# Side-chain preferences of an antibody Fv against PqqD

The target was pyrroloquinoline quinone biosynthesis protein PqqD from Acetobacter.

Target sequence: MTEHTPSPAETEKALSGTAVTAPDNDLAGADASPKTPDAASFPESTVLKFRRGTRLQYDRVREQWFIQAPERAFFADPVAAEILQLVNGKRSLTALIDTLAAKFSAPRETIAQDVLRMTRDLADKQVLQAV

Starting Fv, numbered sequentially along each chain: VH: QVQLQESGGGLVNLGGSMTLSCVASGFNFSNSWMSWVRQTPEKTLELVAAIHANGRFKYYPDTLKGRVTISRDNAKKTLYLQMSSLNFEDTALYYCARAILADDPIDYWGQGTTVTVSS VL: DIELTQSPPSLPVSLGDQVSISCRSSQSIEDEDGNNNLHWYLQKPGQSPKLVIYKVSNRASGVPDRFSGSGSGTDFTLKISRVAAEDLGLYFCSQDKESRLTFGSGTKLEIK

Co-folded model of the target and the binder:
């Protein structure tokens, strides 16, 4: 399966713009933005979708997930990919968190914290939006 | 080309312990969901353990929980399995297996390493 | 755990035959998105399993179009329209709903 590979310029910007990963990379970068009012995590009832022109794609040559946006691309680590695969504009964050907690046999509280932090960060970066 | 090379099998005593290793090459090991799957002498396939690319999220079947540990060293591109309190039912061919994400199919299997439990 | 029962356990064939292998799960494997993560593997003698069909009906890379898969919920079928010598071996279905990977009981495809 041939994936859509961003152009060298788009890939370069994503690499320069710090392709952020959850929970260690993206969320840390987002937290370095002190002017953001203590943006509360989304309520778990929130339904998220990708912003227009934005999608998750897999680069089979690099074996890497990336987020394709209209003017740039971001690399996503495997944790971000697991979360973003479940974003469909219809599923609540409650359902998304429950699915991941079951998938990983992990404490729900840990999964919820990571998901809510990452989705807030990605919304701030214009990747996701609330429905 | 993807390669998965298991090692560490052999004859082990009843009640003993084992450590298996799997060295990976030809793919992005650090981004892959990895697992150990065993095939019994009756040819039955069973998941033994699985581990997320980040090395923190792990899964064990209930029947093996408590005596199995999966781990990985992404710098060495190596997957590990530690298993204790071995019994005759643990005699099997142990495969290292790769998937892209947890809910993707296994798309590469190693050659396996045989563990035989004897008294 | 979700149990997968394959039938038949052994399937003697002549080359060129059309065959079907059944895989039935103890409960629905359909997820919240309507997906069925049901996969088929072929293990040739002395070899490791190899992926043939993934997510019910998608052929893995290099798998000829004489292989097809179908089904949903609890009932799944692998079909081979013209059995070739390289198709002989042990077939397994698998499912991984919520990462709870289990394998079917196996079907041996062999020459009569």
């Amino acid at each position: 399966m041939t994936e859509h590979t961003p152009s060298p310029a788009e890939t370069e910007k994503a690499l320069s713009g710090t392709a952020v990963t959850a929970p260690d990379n993206d969320l840390a970068g987002a937290d370095a933005s002190p002017k953001t009012p203590d943006a509360a995590s989304f309520p778990e009832s929130t339904v998220l979708k990708f912003r227009r022109g934005t999608r998750l794609q897999y680069d089979r040559v690099r074996e890497q997930w990336f987020i394709q946006a209209p003017e740039r691309a971001f690399f996503a680590d495997p944790v971000a990919a697991e979360i973003l695969q479940l974003v469909n504009g219809k599923r609540s964050l409650t359902a998304l968190i429950d699915t991941l907690a079951a998938k990983f046999s992990a404490p729900r509280e840990t999964i919820a914290q990571d998901v809510l932090r990452m989705t807030r960060d990605l919304a701030d970066k214009q990747v996701l939006q609330a429905v | 080309q993807v390669q998965l090379q298991e090692s560490g099998g052999g004859l082990v005593n009843l009640g003993g312990s084992m450590t298996l290793s799997c060295v990976a090459s030809g793919f992005n090991f650090s981004n892959s969901w990895m697992s150990w799957v065993r095939q019994t002498p009756e040819k039955t396939l069973e998941l033994v353990a699985a581990i997320h690319a980040n090395g923190r999220f792990k899964y064990y079947p209930d029947t093996l929980k408590g005596r199995v540990t999966i781990s990985r060293d992404n710098a060495k591109k190596t997957l590990y399995l530690q298993m204790s309190s071995l019994n005759f039912e643990d005699t099997a061919l142990y495969y290292c297996a790769r998937a892209i994400l947890a809910d993707d199919p296994i798309d590469y299997w190693g050659q396996g390493t045989t563990v035989t439990v004897s008294s | 755990d979700i149990e997968l029962t394959q039938s038949p356990p052994s399937l003697p064939v002549s080359l060129g035959d059309q065959v079907s292998i059944s895989c039935r799960s103890s409960q629905s494997i359909e997820d919240e998105d309507g997906n069925n993560n049901l996969h088929w593997y072929l293990q040739k003698p002395g070899q490791s399993p190899k992926l043939v069909i993934y997510k019910v009906s998608n052929r893995a890379s290099g798998v000829p179009d004489r292989f097809s898969g179908s089904g949903s919920g609890t009932d799944f079928t692998l079909k081979i329209s013209r059995v070739a010598a390289e198709d002989l071996g042990l077939y397994f279905c698998s499912q991984d709903k919520e990462s709870r990977l289990t394998f079917g009981s196996g079907t041996k495809l062999e020459i009569k």

All structures and binding outcomes described here came from computation, and none was measured.

## CDR-H3 and CDR-H1 at the target's helices and Glu63

The first step, heavy-chain Ala102Ser in CDR-H3, was predicted to strengthen binding. The alanine had rested against the target's Lys103, with its backbone hydrogen-bonded to the target's Glu82. Serine kept that bond and added side-chain hydrogen bonds to both residues, so a small hydroxyl seemed well suited to this charged site. Nearby, heavy-chain His52 and Leu101 gained contacts with the target's Glu82 and Gln85, respectively. This design became the parent for the next edit.

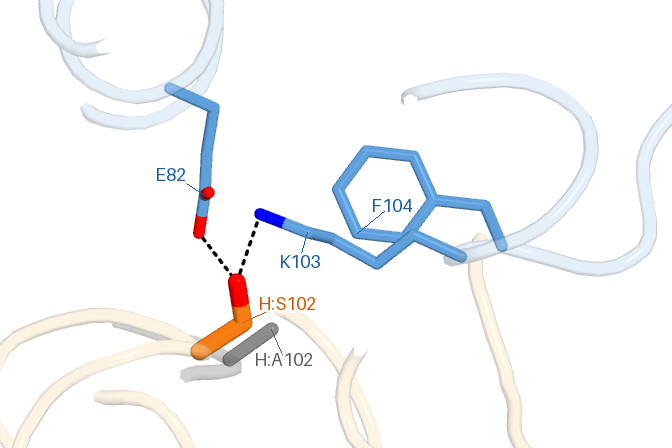
Heavy-chain Ala102Ser beside the target's Glu82, Lys103 and Phe104, with the old side chain in gray, the new one in orange and target residues in blue. Throughout, dashed lines are the polar contacts of just the one model drawn; only those that persist from model to model count as bonds in the text.

With heavy-chain Trp33Lys in CDR-H1, the Fv was predicted to bind more tightly. The tryptophan had lain against the target's Phe104, whereas lysine formed no lasting contact with the target. Heavy-chain His52, however, gained a hydrogen bond to the target's Glu82, while heavy-chain Leu101 lost its contact with the target's Gln85. The benefit may have been indirect, with removal of the bulky ring letting the histidine settle. The edit was carried forward.

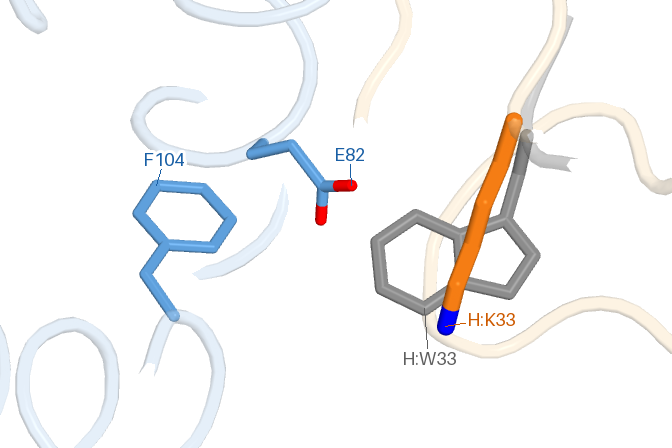
Heavy-chain Trp33Lys with the target's Glu82 and Phe104.

Heavy-chain Ser102Phe was predicted to weaken binding greatly. The ring leaned on the target's Glu82 and Phe104, but both the backbone and side-chain hydrogen bonds to Glu82 disappeared. The Fv shifted, and heavy-chain Leu101 came away from the target's Pro78 and Glu82. Phenylalanine was probably too large for the site, and the parent kept its serine.

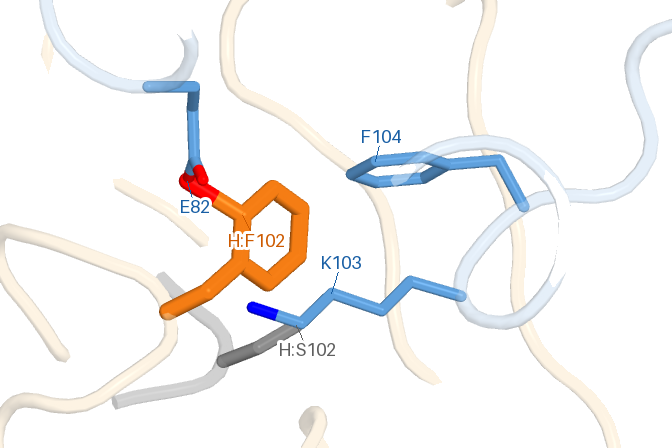
Heavy-chain Ser102Phe with the target's Glu82, Lys103 and Phe104.

Much weaker binding was also predicted for heavy-chain Arg98Ile, at the base of CDR-H3. The arginine had formed a salt bridge with the target's Glu63 in the starting design, although it only grazed that residue in the parent. With isoleucine, the Fv could not be placed reliably on the target. So faint a contact hardly explained the loss; the arginine may also have supported the loop's shape. It was retained.

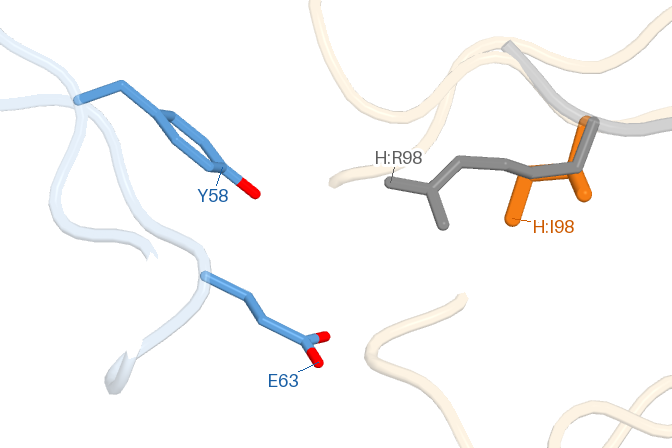
Heavy-chain Arg98Ile with the target's Tyr58 and Glu63.

The next step, heavy-chain Asp103Val, was predicted to weaken binding sharply. The aspartate had formed a salt bridge with the target's Lys103, which the nonpolar valine could not reproduce, and the variant's position on the target became uncertain. The charge pair appeared to help anchor CDR-H3, and the parent was left unchanged.

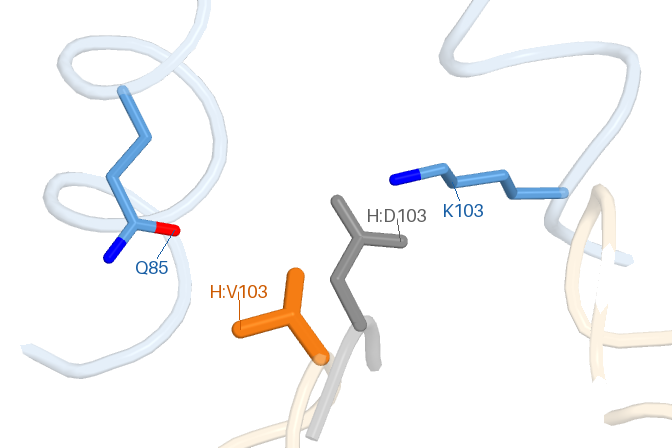
Heavy-chain Asp103Val with the target's Gln85 and Lys103.

## CDR-L1 at Arg91 and the neighboring CDR-H3

Light-chain Asp33Glu was predicted to weaken binding. Both acids formed a salt bridge with Arg91, in a loop of the target, so the contacts did not account for the difference. The longer, more flexible glutamate may have paid more to hold the same pairing. Aspartate stayed.

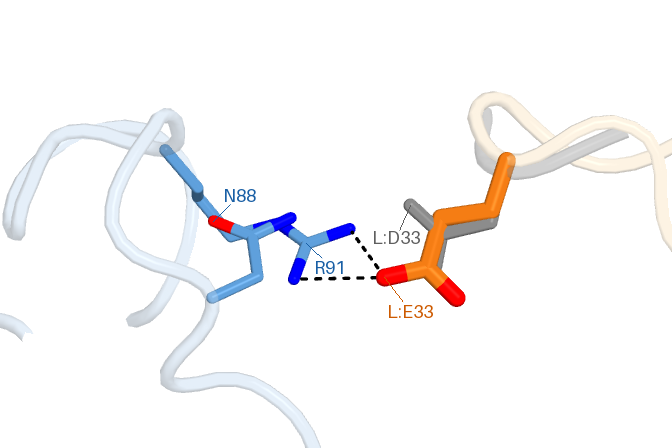
Light-chain Asp33Glu with the target's Asn88 and Arg91.

After heavy-chain Ser102Gly, the Fv was predicted to bind far more weakly. Serine had held the target's Glu82 through backbone and side chain, whereas the glycine variant yielded no dependable binding arrangement. The missing hydroxyl was unlikely to be the whole cause, since the original alanine had lacked one too. Glycine may also have made the loop too flexible, and it was discarded.

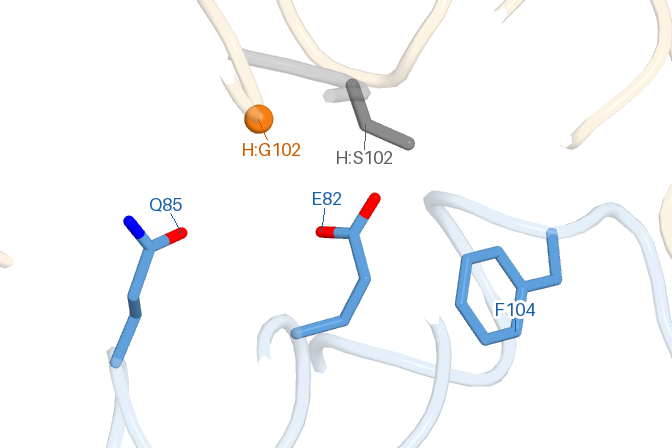
Heavy-chain Ser102Gly, with the variant laid onto the parent's pose, near the target's Glu82, Gln85 and Phe104.

Light-chain Glu32Ile was predicted to strengthen binding. It exchanged a salt bridge with the target's Arg91 for close contact with both Arg91 and the target's Thr99. Elsewhere, heavy-chain Arg56 gained a salt bridge with the target's Asp114, and light-chain Glu98 met the target's Ala102. With light-chain Asp33 available to pair with the arginine, a second acid was plausibly worth less than a branched hydrocarbon against the nonpolar parts of these side chains. This variant became the parent.

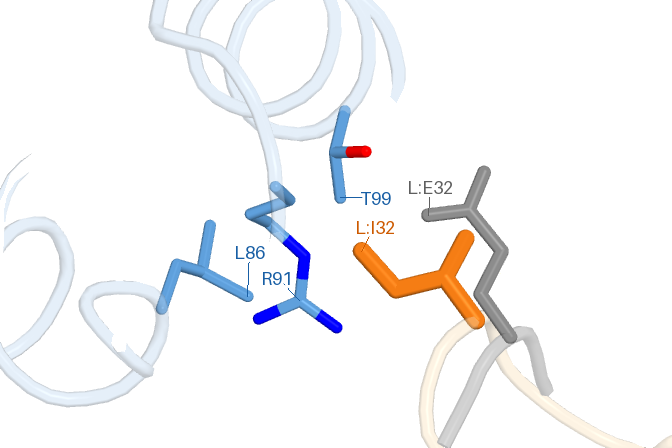
Light-chain Glu32Ile with the target's Leu86, Arg91 and Thr99.

## CDR-H2, CDR-H1 and the surface from Pro78 to Ile111

Heavy-chain Asn54His in CDR-H2 was predicted to weaken binding substantially. Asparagine had sat against the target's Val79, but histidine only brushed the target's Asp77 and Pro78. Heavy-chain His52 stopped resting against the target's Glu82, and light-chain Ile32 lost the target's Arg91 and Thr99. Such distant losses suggested that the larger ring disturbed the seating of the whole Fv. The edit was dropped.

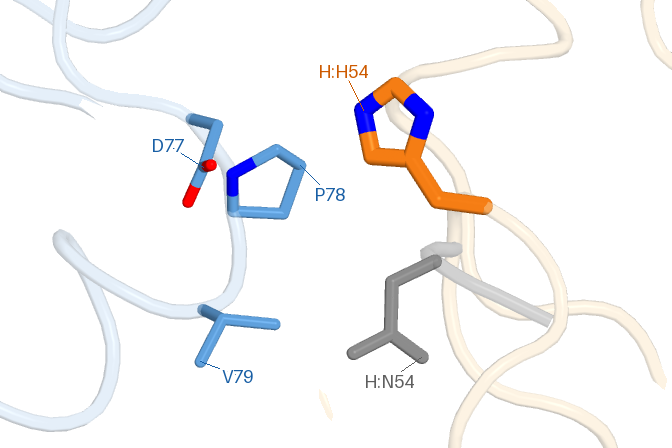
Heavy-chain Asn54His with the target's Asp77, Pro78 and Val79.

The variant carrying heavy-chain Phe57Val was predicted to bind more weakly than the parent. Phenylalanine had spanned a hydrophobic patch formed by the target's Phe104, Ala106 and Ile111, of which valine reached only Phe104. The contacts with the target's Thr99, Ala102 and Asp114 that had arrived with light-chain Ile32 also disappeared. The patch seemed to need a large nonpolar side chain, and phenylalanine was kept.

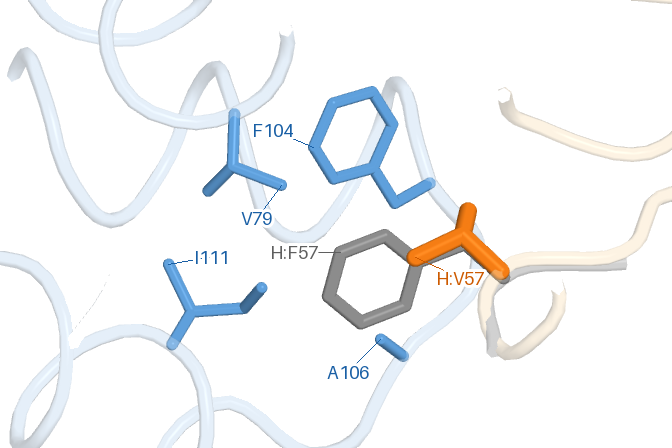
Heavy-chain Phe57Val with the target's Val79, Phe104, Ala106 and Ile111.

Heavy-chain Met34Leu in CDR-H1 was predicted to leave binding essentially unchanged. Neither side chain engaged the target consistently, as would fit a conservative exchange at an inward-facing position. Heavy-chain Asp103 came close to the like charge of the target's Glu82, with no evident net cost. The parent retained methionine.

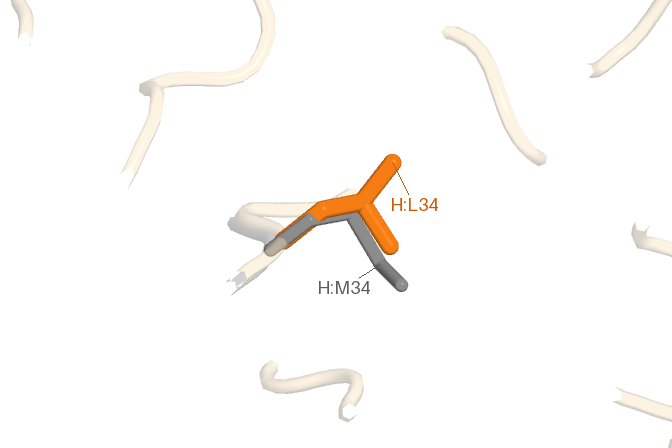
Heavy-chain Met34Leu, with no target residue near enough to be drawn.

For heavy-chain Lys58Phe in CDR-H2, the prediction was weaker binding. Lysine had only skimmed the target's Phe104 and Ser105, whereas phenylalanine lay against Ser105 and hydrogen-bonded to it through its backbone. Heavy-chain Ser102 also regained a hydrogen bond to the target's Lys103. However, heavy-chain His52 lost the target's Val79, and light-chain Ile32 lost the target's Thr99. The gains apparently did not repay these losses, and the edit was not adopted.

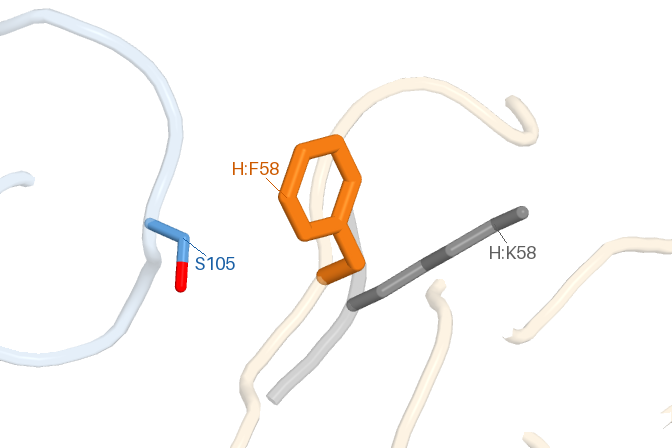
Heavy-chain Lys58Phe with the target's Ser105.

Heavy-chain Ala53Met was predicted to weaken binding markedly. Both residues touched the target's Pro78, but with methionine the adjacent heavy-chain His52 lost its contacts with the target's Pro78 and Val79 and its hydrogen bond to Glu82. Heavy-chain Asp103 also approached that glutamate's like charge. The longer side chain probably pushed CDR-H2 off the helix, so alanine remained.

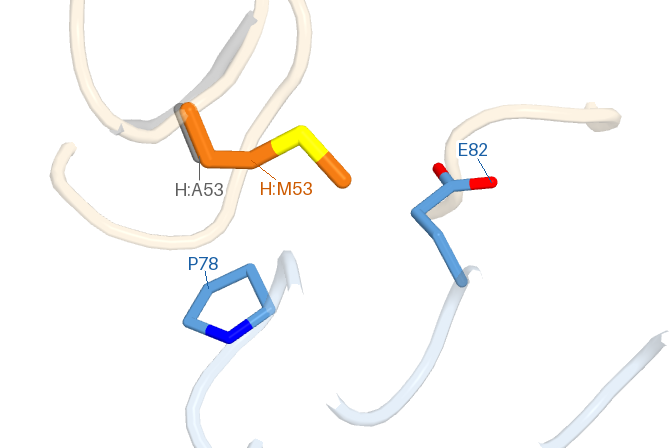
Heavy-chain Ala53Met, with the parent laid onto the new pose, beside the target's Pro78 and Glu82.

## CDR-H3 between Glu82 and Lys103

With heavy-chain Ser102Asn, the Fv was predicted to bind much more weakly. Asparagine hydrogen-bonded to the backbone of the target's Pro78 and touched the target's Glu82, but serine's hydrogen bonds to Glu82 and its contact with the target's Lys103 were gone. Polarity alone was evidently insufficient, and even this modest increase in size seemed to spoil the geometry. The parent was kept.

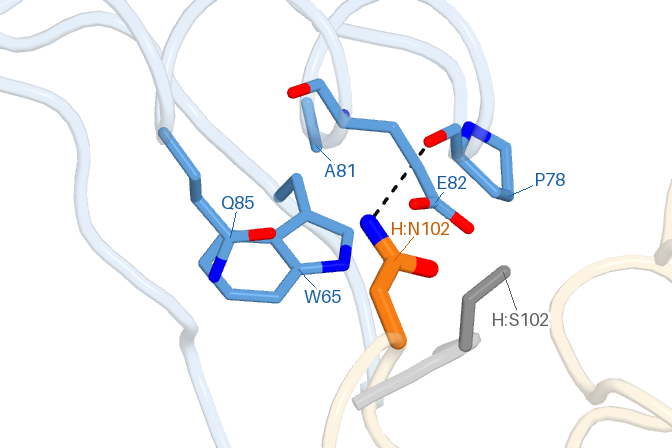
Heavy-chain Ser102Asn, with the parent laid onto the new pose, among the target's Trp65, Pro78, Ala81, Glu82 and Gln85.

Heavy-chain Ser102Asp was likewise predicted to weaken binding severely. In place of serine's contacts with the target's Glu82 and Lys103, no trustworthy arrangement of the complex emerged. Aspartate probably shared asparagine's problem of size while adding repulsion from the glutamate, and it was set aside.

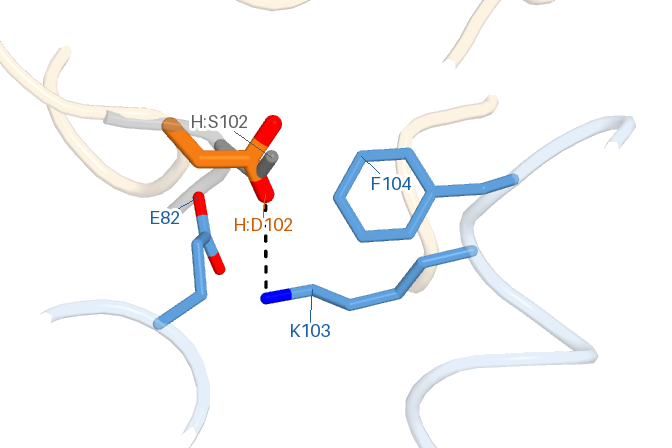
Heavy-chain Ser102Asp with the target's Glu82, Lys103 and Phe104.

## The assembled interface

The best design combined heavy-chain Ala102Ser + Trp33Lys with light-chain Glu32Ile. It was predicted to bind far more tightly than the starting Fv, and its interface was modelled with confidence.

Final sequence: VH: QVQLQESGGGLVNLGGSMTLSCVASGFNFSNSKMSWVRQTPEKTLELVAAIHANGRFKYYPDTLKGRVTISRDNAKKTLYLQMSSLNFEDTALYYCARAILSDDPIDYWGQGTTVTVSS VL: DIELTQSPPSLPVSLGDQVSISCRSSQSIEDIDGNNNLHWYLQKPGQSPKLVIYKVSNRASGVPDRFSGSGSGTDFTLKISRVAAEDLGLYFCSQDKESRLTFGSGTKLEIK

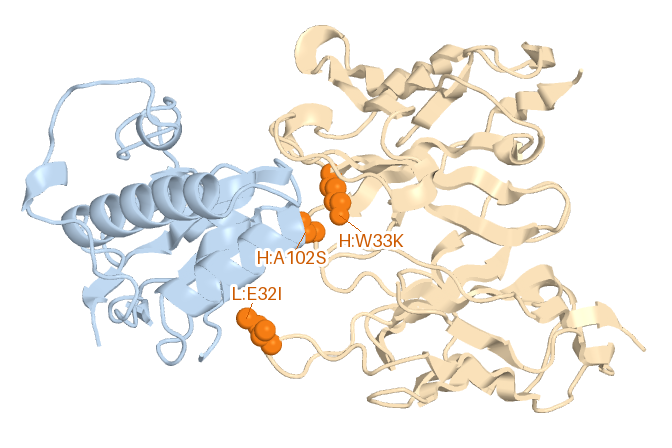
The whole final complex, with the target in pale blue, the binder in pale orange and the side chains that differ from the start as orange spheres.

The predictions favored a precise polar fit at the target's Glu82 and Lys103, supplied by serine at heavy-chain 102, aspartate at heavy-chain 103 and histidine at heavy-chain 52. They also favored compact residues at heavy-chain 53 and 54 against the target's Pro78 and Val79, and a large hydrophobic ring at heavy-chain 57 over the target's Phe104, Ala106 and Ile111. The target's Arg91 was best met by isoleucine at light-chain 32 beside the short acid at light-chain 33. Lysine was preferred to tryptophan at heavy-chain 33 and to phenylalanine at heavy-chain 58, and arginine to isoleucine at heavy-chain 98, although these residues made little direct contact. Heavy-chain Asn28, Asn31, Ile100 and Leu101 covered the target's Tyr58, Glu63, Trp65 and the adjoining helix, but were never varied.

The changes most strongly disfavored were added bulk at heavy-chain 53, 54 or 102, glycine or an acid at heavy-chain 102, and nonpolar replacements for the charges at heavy-chain 98 and 103.